# Fitting an antibody to an acidic, helical face of a phage connector protein

A surface that mixes carboxylates with exposed hydrophobic side chains poses a chemical problem: a binder must cover the greasy patches without stripping water from charges it cannot pair. This largely helical site belongs to a phage gp6-like head-tail connector protein from Candidatus Saccharibacteria, and the binder is an antibody Fv. All structures and outcomes here come from computational prediction of the interface, not from measurement.

Target sequence: MNREEKIIKAIHDGRDIADKILKVNTMMALQSLITEIETYSDFVNQEFGDLDEFSEDPLDKYSELTFYCYMALEEKTDHLEYYAEHPEEISQGVSNFLNYLDSRKWL

Starting Fv: VH: QVQLVESGPALVKPTQTLTLTCSFSGFSLLTKYAVYSWIRQPPGKALEWLALIDSKDDKSYSSSLKTRLTISKDTSKSQVVLTMTNMDPVDTATYYCARSYQYRPSRPTAFRLWGRGTLVTVSS VL: QPVLTQPPSASGTPGQRVTISCSGSSSNFGRLVISWYQQVPGTAPKLLIYGNTFRRSGVPDRFSGSKSATSASLAISGLQSEDEADYYCAAFDRSSSDPWVFGGGTKLTVL

The two are predicted to dock like this:
Amino acid sequence: MNREEKIIKAIHDGRDIADKILKVNTMMALQSLITEIETYSDFVNQEFGDLDEFSEDPLDKYSELTFYCYMALEEKTDHLEYYAEHPEEISQGVSNFLNYLDSRKWL
Amino acid sequence: QVQLVESGPALVKPTQTLTLTCSFSGFSLLTKYAVYSWIRQPPGKALEWLALIDSKDDKSYSSSLKTRLTISKDTSKSQVVLTMTNMDPVDTATYYCARSYQYRPSRPTAFRLWGRGTLVTVSS
Amino acid sequence: QPVLTQPPSASGTPGQRVTISCSGSSSNFGRLVISWYQQVPGTAPKLLIYGNTFRRSGVPDRFSGSKSATSASLAISGLQSEDEADYYCAAFDRSSSDPWVFGGGTKLTVL
Repeated sequence: MNREEKIIKAIHDGRDIADKILKVNTMMALQSLITEIETYSDFVNQEFGDLDEFSEDPLDKYSELTFYCYMALEEKTDHLEYYAEHPEEISQGVSNFLNYLDSRKWL
Repeated sequence: QVQLVESGPALVKPTQTLTLTCSFSGFSLLTKYAVYSWIRQPPGKALEWLALIDSKDDKSYSSSLKTRLTISKDTSKSQVVLTMTNMDPVDTATYYCARSYQYRPSRPTAFRLWGRGTLVTVSS
Repeated sequence: QPVLTQPPSASGTPGQRVTISCSGSSSNFGRLVISWYQQVPGTAPKLLIYGNTFRRSGVPDRFSGSKSATSASLAISGLQSEDEADYYCAAFDRSSSDPWVFGGGTKLTVL
């Protein structure tokens, strides 16, 4: 997988996970996403993460994808009863993750 | 939802050893990534980071206080413990337990969860 | 030893926009990721902004963060009386002997 293919996969899979976190409204459904989120995190950390913090590698800008993904999960979990009753509202955690994904497109 | 509660408040005498316990409760899908820190704040002063213990039980300590601090974690009891030796009146502060996450090996996330804080007073 | 420098105080009147700066003493500041915390007197700090610019869930959109190579800023637009608090920036700096660093804090007064 070349550099461009890794970026496309990271953005695509990240958005897919964000959409799933948005749509689920039970703790059981959130738990069922954990393996997929961990697989995504392993991919991101292996391909983009853990670079020297002084690195000028262009791939370093994707290193925060796992942070935003897990924050989206946690914030949804913390307010799950509210979002189950207000399915039209996007959690700030999911919104922040989507905004970060958009800012890290291949540009 | 996770909650953090510090033990205390405490009144200790100079030279005594302080032991603080942070109890974490509630369900979190992310507990295996959790990093716990102790942070203190003297009255009217700034926040000061003291120590952390990460998800692999690796520890870091404030360089100015490292000879006086010990941090440990007992996951089976859902507790993080800070021990601080040779207490002095300048150590009077509110002590906070805080939780962040480490999804990357190189750095943790921001302090998303804070305990209520516990006042530790050091006086004769 | 990196230091995060904040002005000790800031003030504004209701409805105004106020900014609070956070600057680093080291050349690696541009690579640091800044978070911002609000502390109402007598309460624990609360995370407002993470990842330099992103608001935490439940934080009003009048709070915003920005970051440059040499400084970070927290901006509060439409200032309200409940915004009166202490504000701290923080960063993790692996190159430091103390990996977590807080700024000195800024006391915001709403006049």

Binder residues are marked HC (heavy chain) or LC (light chain) and numbered sequentially along each chain. Unmarked residues belong to the target.

## Design 1: HC Y101A

HC Tyr101, in CDR-H3, lies against Glu74 and hydrogen-bonds to it. Trimming it to alanine scores above the start, making this the running best. Alanine has no lasting contact, but HC Tyr103 picks up a hydrogen bond to Glu74, while some light-chain contacts fade. Removing the ring may let the loop settle more comfortably.

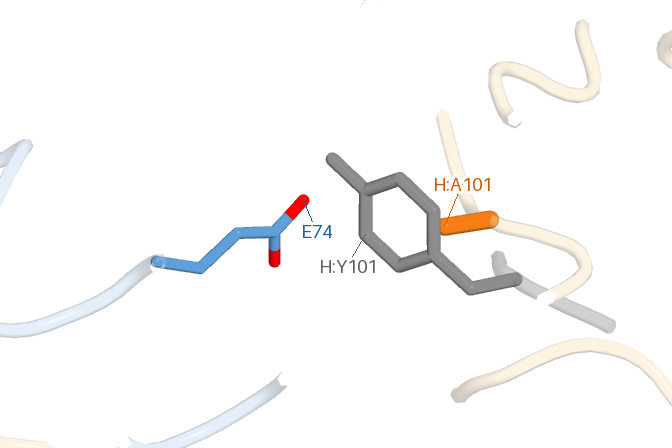
HC Y101A beside Glu74, with the old side chain gray, the new one orange and target residues blue. Each close-up shows one of several predicted models, with close polar atoms joined by dashes; the description keeps to bonds found in a majority of the models.

## Design 2: LC G51H

LC Gly51, in CDR-L2, only grazes Tyr68. Histidine scores level with the running best and is not kept. It reaches Phe67, but HC Ser106 loses its packing against Asp50, perhaps an even trade.

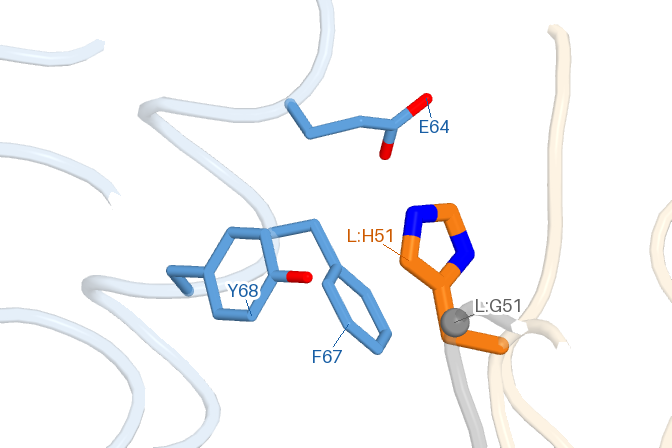
LC G51H near Glu64, Phe67 and Tyr68.

## Design 3: HC L30R

HC Leu30, in CDR-H1, nestles against Tyr70, Leu73 and Glu74. The calculation disfavors arginine here. It finds no stable partner, the binder shifts, and neighboring contacts with the target's Met27 and Leu30 disappear. Even on an acidic target, this spot seems to prefer hydrocarbon to positive charge.

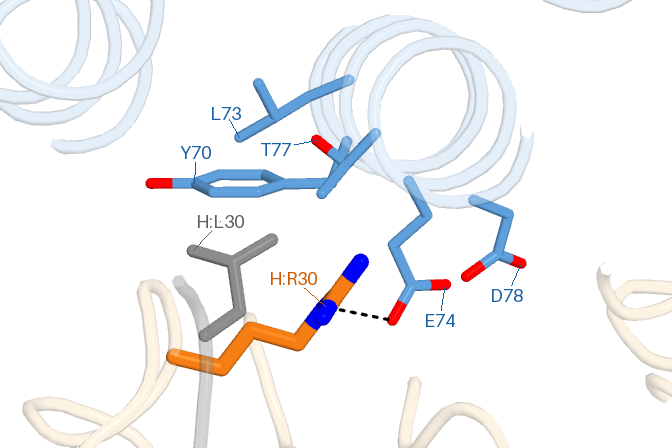
HC L30R with Tyr70, Leu73 and Glu74.

## Design 4: LC N52D

LC Asn52, in CDR-L2, hydrogen-bonds to Glu53. Aspartate scores about the same, so the running best stands. The bond disappears, as expected between two carboxylates, which suggests it contributes little.

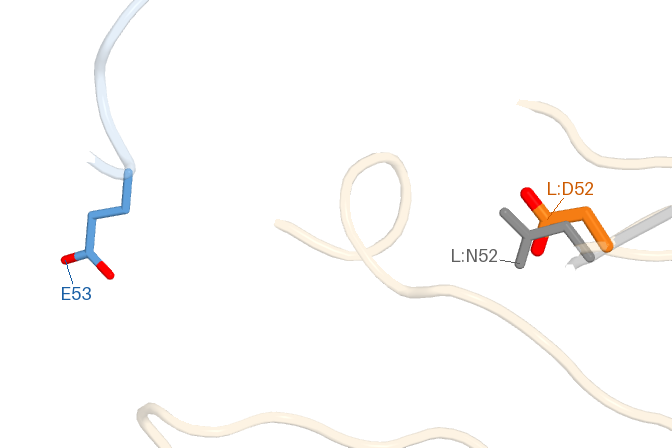
LC N52D beside Glu53.

## Design 5: HC K32V

HC Lys32, in CDR-H1, forms a salt bridge with Glu38. With valine, the design scores below the running best. This short, neutral side chain holds on to nothing, so the lost charge pairing is the likely cost.

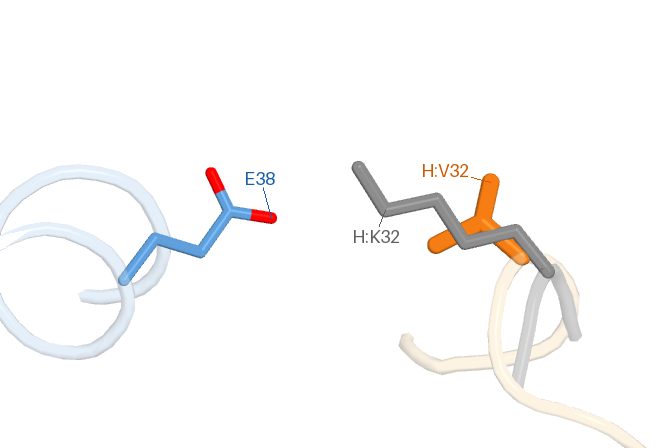
HC K32V beside Glu38.

## Design 6: LC Y50W

The framework residue LC Tyr50 covers Phe67, Tyr68 and Met71 and hydrogen-bonds to Asn96. Tryptophan is neither favored nor disfavored, and tyrosine stays. The larger ring covers the same patch without the hydrogen bond, suggesting that aromatic packing is the main job here.

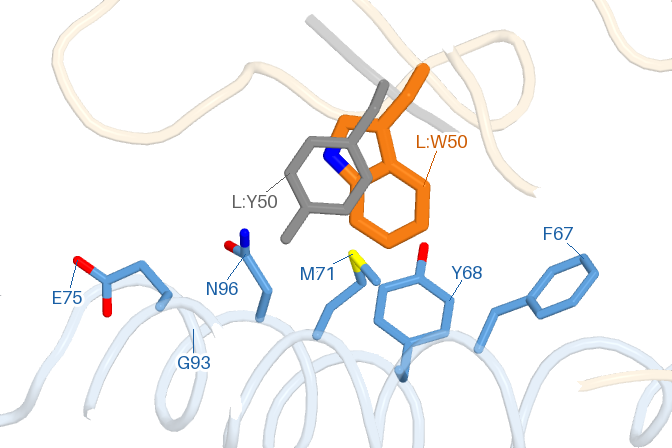
LC Y50W with Phe67, Tyr68, Met71 and Asn96.

## Design 7: HC L29D

HC Leu29, in CDR-H1, sits among the target's Met27, Leu30, Gln31 and Ile34. Aspartate is disfavored by the calculation. It loses those contacts, and its loop neighbors let go of Tyr70 and Glu38. A carboxylate is costly to bury on a mostly nonpolar patch, which probably loosens the loop.

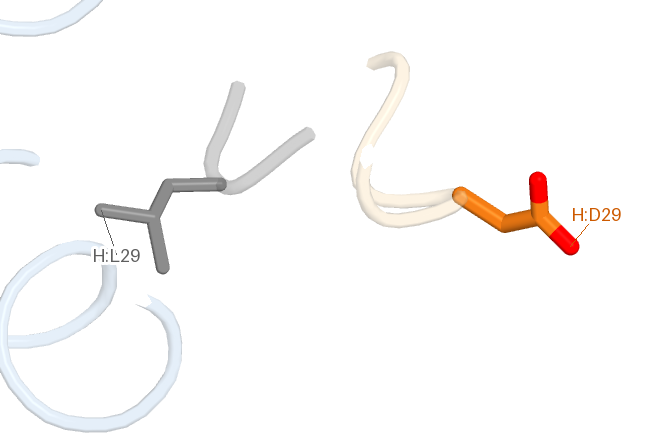
HC L29D, with the old binder superimposed on the new pose.

## Design 8: HC S106Y

HC Ser106, in CDR-H3, touches Asp50 and hydrogen-bonds to it. Tyrosine scores on a par with the running best and is set aside. It merely brushes Asp50, so the serine contact appears dispensable.

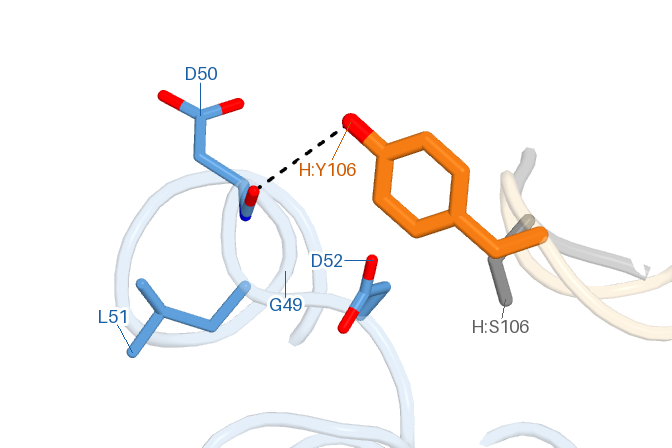
HC S106Y near Gly49, Asp50, Leu51 and Asp52.

## Design 9: HC L29V + LC G51R + LC S57T

HC Leu29 occupies the patch around Met27 and Ile34, while in CDR-L2, LC Gly51 skims Tyr68 and LC Ser57 rests on Glu75. Together, the substitutions score below the running best.

LC Arg51 gains a salt bridge to Glu64 and LC Thr57 a hydrogen bond to Glu75. HC Val29 keeps Ile34 but exchanges its other partners for Leu73 and Thr77. Poorer hydrophobic fit may outweigh the polar gains, though no single substitution can be blamed.

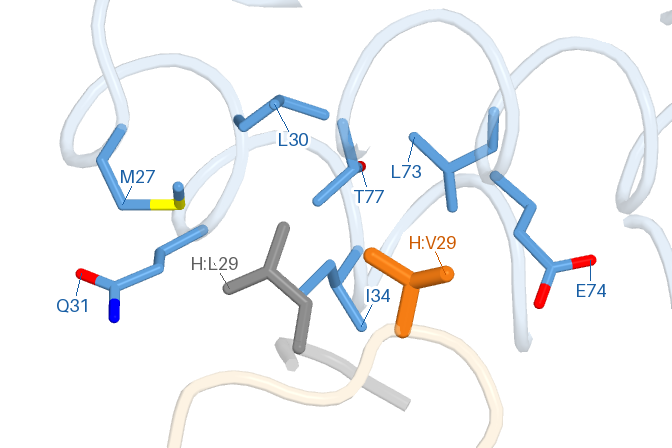
HC L29V with Met27, Ile34, Leu73 and Thr77.

## Design 10: HC P108L

HC Pro108, in CDR-H3, has no persistent contact with the target. The calculation favors leucine, which joins HC Y101A in the running best. Leucine has no regular partner either, but HC Arg107 now meets Phe67 and the LC Ser57 backbone bonds to Glu75 again. The benefit looks indirect, perhaps from releasing proline's restraint on the backbone.

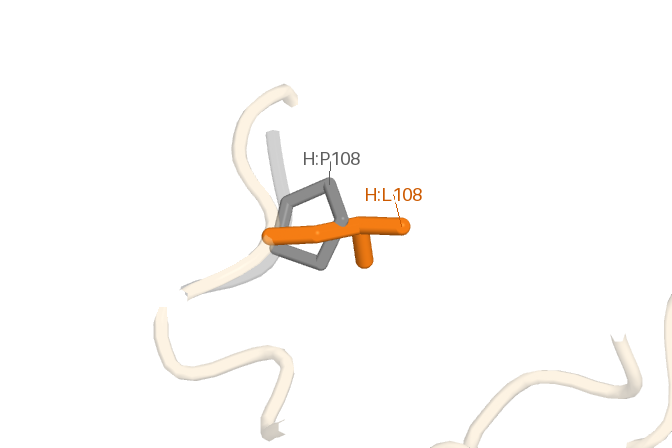
Close-up of HC P108L.

## Design 11: HC Y33R + LC F54Y + LC S57R

HC Tyr33, in CDR-H1, hydrogen-bonds to Glu38 and Tyr70. In CDR-L2, LC Phe54 leans on Tyr68 and Asn96, and LC Ser57 holds Glu75. This combination scores far above the running best and replaces it.

The binder shifts. HC Arg33 forms salt bridges with Glu38 and Asp42, and LC Arg57 lies along Asp78 and pairs with Glu81. LC Tyr54 covers Met71 and Glu75 and hydrogen-bonds to Asn96. The HC Tyr103 backbone gains bonds to Ser41 and Asn45, although CDR-H1 gives up some packing. Better charge matching plausibly helps, but the gain belongs to the set as a whole.

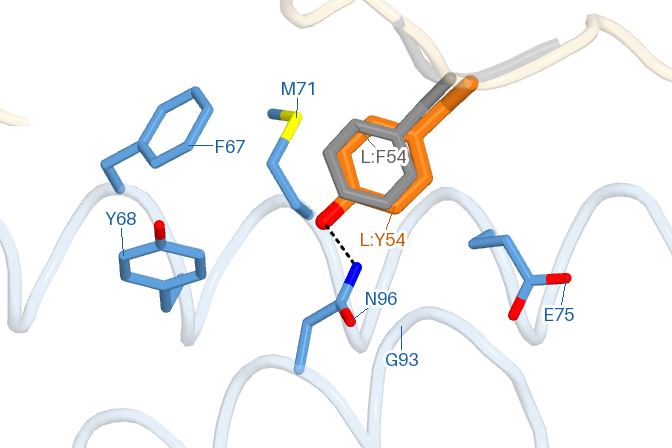
LC F54Y with Tyr68, Met71, Glu75 and Asn96, the old binder superimposed on the new pose.

## Design 12: LC Y54F

LC Tyr54 contacts Met71 and Glu75 and bonds to Asn96, and this substitution removes only its hydroxyl. The design scores below the running best. Phenylalanine keeps the packing and adds Gln92 and Gly93, but loses the hydrogen bond. This isolates a contribution from the hydroxyl, most likely through Asn96.

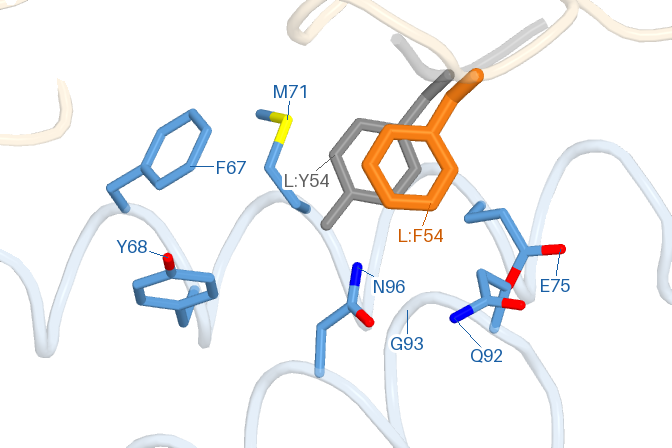
LC Y54F with Met71, Glu75, Gln92, Gly93 and Asn96.

## Design 13: HC Y103P

HC Tyr103, in CDR-H3, lies across Thr66, Phe67 and Tyr70 while its backbone bonds to Ser41 and Asn45. Proline is strongly disfavored. No reliable arrangement of the complex emerges, so new contacts cannot be read. Proline lacks both the aromatic ring and the backbone NH, and it constrains the loop; any of these could matter.

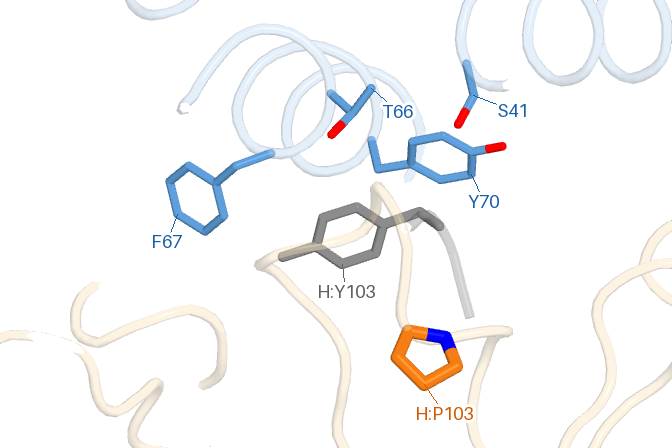
HC Y103P placed on the earlier design's pose, with Ser41, Thr66, Phe67 and Tyr70.

## Design 14: HC R104K

HC Arg104, in CDR-H3, pairs with Asp50 and bonds to the backbone of Ser63. Lysine scores much the same and is not carried forward. It preserves both interactions, so either long, positive side chain seems to serve.

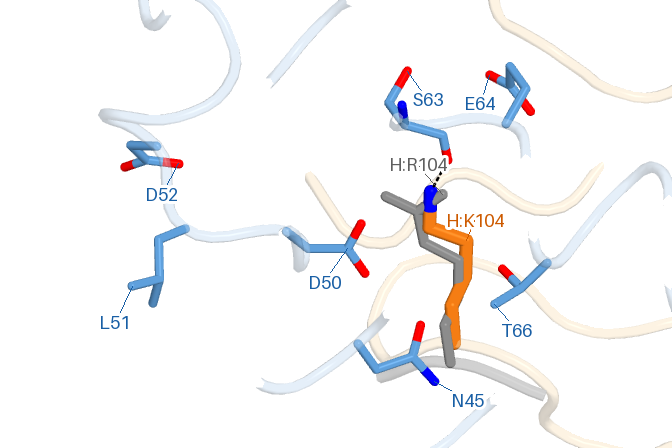
HC R104K near Asp50 and Ser63.

## Design 15: HC R33Y + LC V33L + LC Y54F

HC Arg33 bridges Glu38 and Asp42, LC Val33 in CDR-L1 touches Phe67, and LC Tyr54 bonds to Asn96. The result scores far below the running best.

The binder moves, and HC Tyr103 loses its bond to Ser41. HC Tyr33 offers Glu38 a hydrogen bond in place of the salt bridges, LC Phe54 returns to Tyr68 and Asn96, and LC Leu33 stays on Phe67. Losing the charge probably compounds the loss of the hydroxyl, though the larger leucine may also contribute.

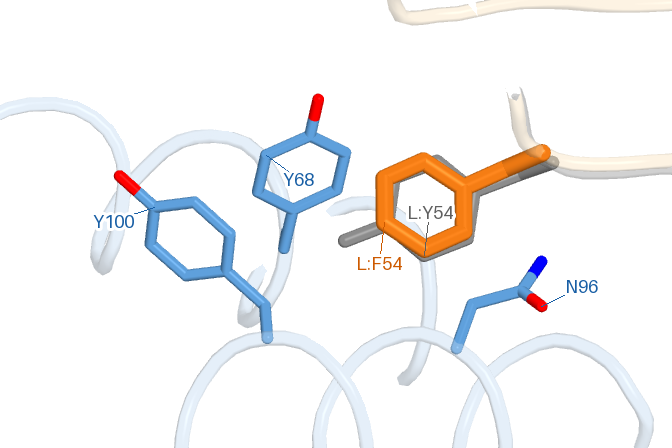
LC Y54F with Tyr68, Asn96 and Tyr100, the old binder superimposed on the new pose.

## Design 16: HC R33Y + HC S55A + LC Y54F

HC Arg33, paired with Glu38 and Asp42, and LC Tyr54, bonded to Asn96, now change alongside HC Ser55, a CDR-H2 residue with no regular target partner. The calculation disfavors this design.

The pose shifts again, putting HC Tyr33 against Tyr70 and LC Phe54 against Tyr68, Asn96 and Tyr100. HC Ala55 remains unengaged. HC Lys32 recovers its salt bridge to Glu38, which may soften the loss compared with design 15. Since LC Y54F alone causes no such shift, HC Arg33 probably helps set the pose, although it is never changed by itself.

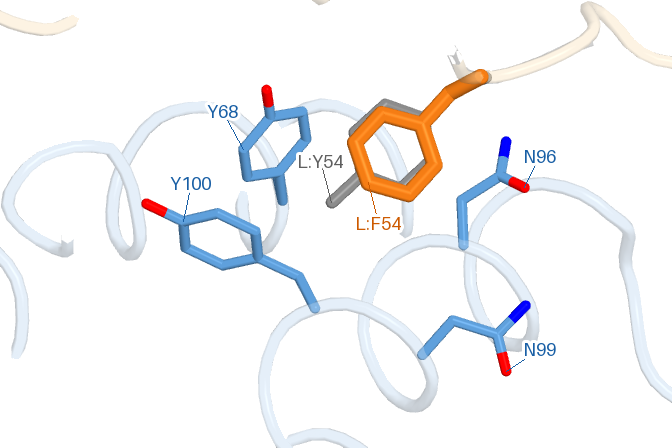
LC Y54F near Tyr68, Asn96, Asn99 and Tyr100, with the old binder overlaid on the new pose.

## What the target asks of a binder

The best overall is design 11, carrying HC Y33R + HC Y101A + HC P108L + LC F54Y + LC S57R. It scores far above the start, and its interface is confidently predicted.

Final Fv: VH: QVQLVESGPALVKPTQTLTLTCSFSGFSLLTKRAVYSWIRQPPGKALEWLALIDSKDDKSYSSSLKTRLTISKDTSKSQVVLTMTNMDPVDTATYYCARSAQYRPSRLTAFRLWGRGTLVTVSS VL: QPVLTQPPSASGTPGQRVTISCSGSSSNFGRLVISWYQQVPGTAPKLLIYGNTYRRRGVPDRFSGSKSATSASLAISGLQSEDEADYYCAAFDRSSSDPWVFGGGTKLTVL

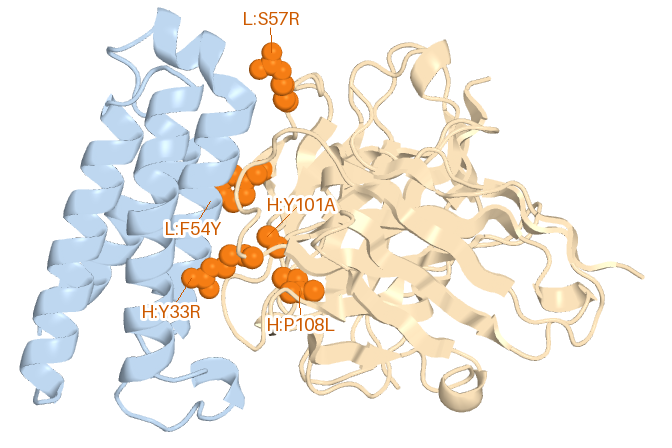
The final complex, with the target pale blue, the binder pale orange and side chains that differ from the start as orange spheres.

The predictions favor hydrophobic anchors surrounded by positive charge. HC Leu29 and HC Leu30 supply aliphatic packing around Ile34, HC Tyr103 lays a ring on Phe67 and Tyr70 while bonding through its backbone, and LC Tyr50 covers Met71. LC position 54 does better with tyrosine than phenylalanine, apparently because it can bond to Asn96.

Long, positive side chains meet the surrounding acids: HC Arg33 at Glu38 and Asp42, arginine or lysine at HC position 104 for Asp50, HC Arg107 at Glu64, HC Arg112 at Glu74 and Asp78, and LC Arg57 at Glu81. Most of these pairings are seen in the model without being tested singly. Within CDR-H3, HC Ala101 and HC Leu108 are favored despite having no lasting target contact.

The predictions argue against charge at the CDR-H1 leucines, proline at HC position 103, and leaving Glu38 without a positive partner. Added charge appears useful only where it reaches an acid and leaves the hydrophobic anchors engaged.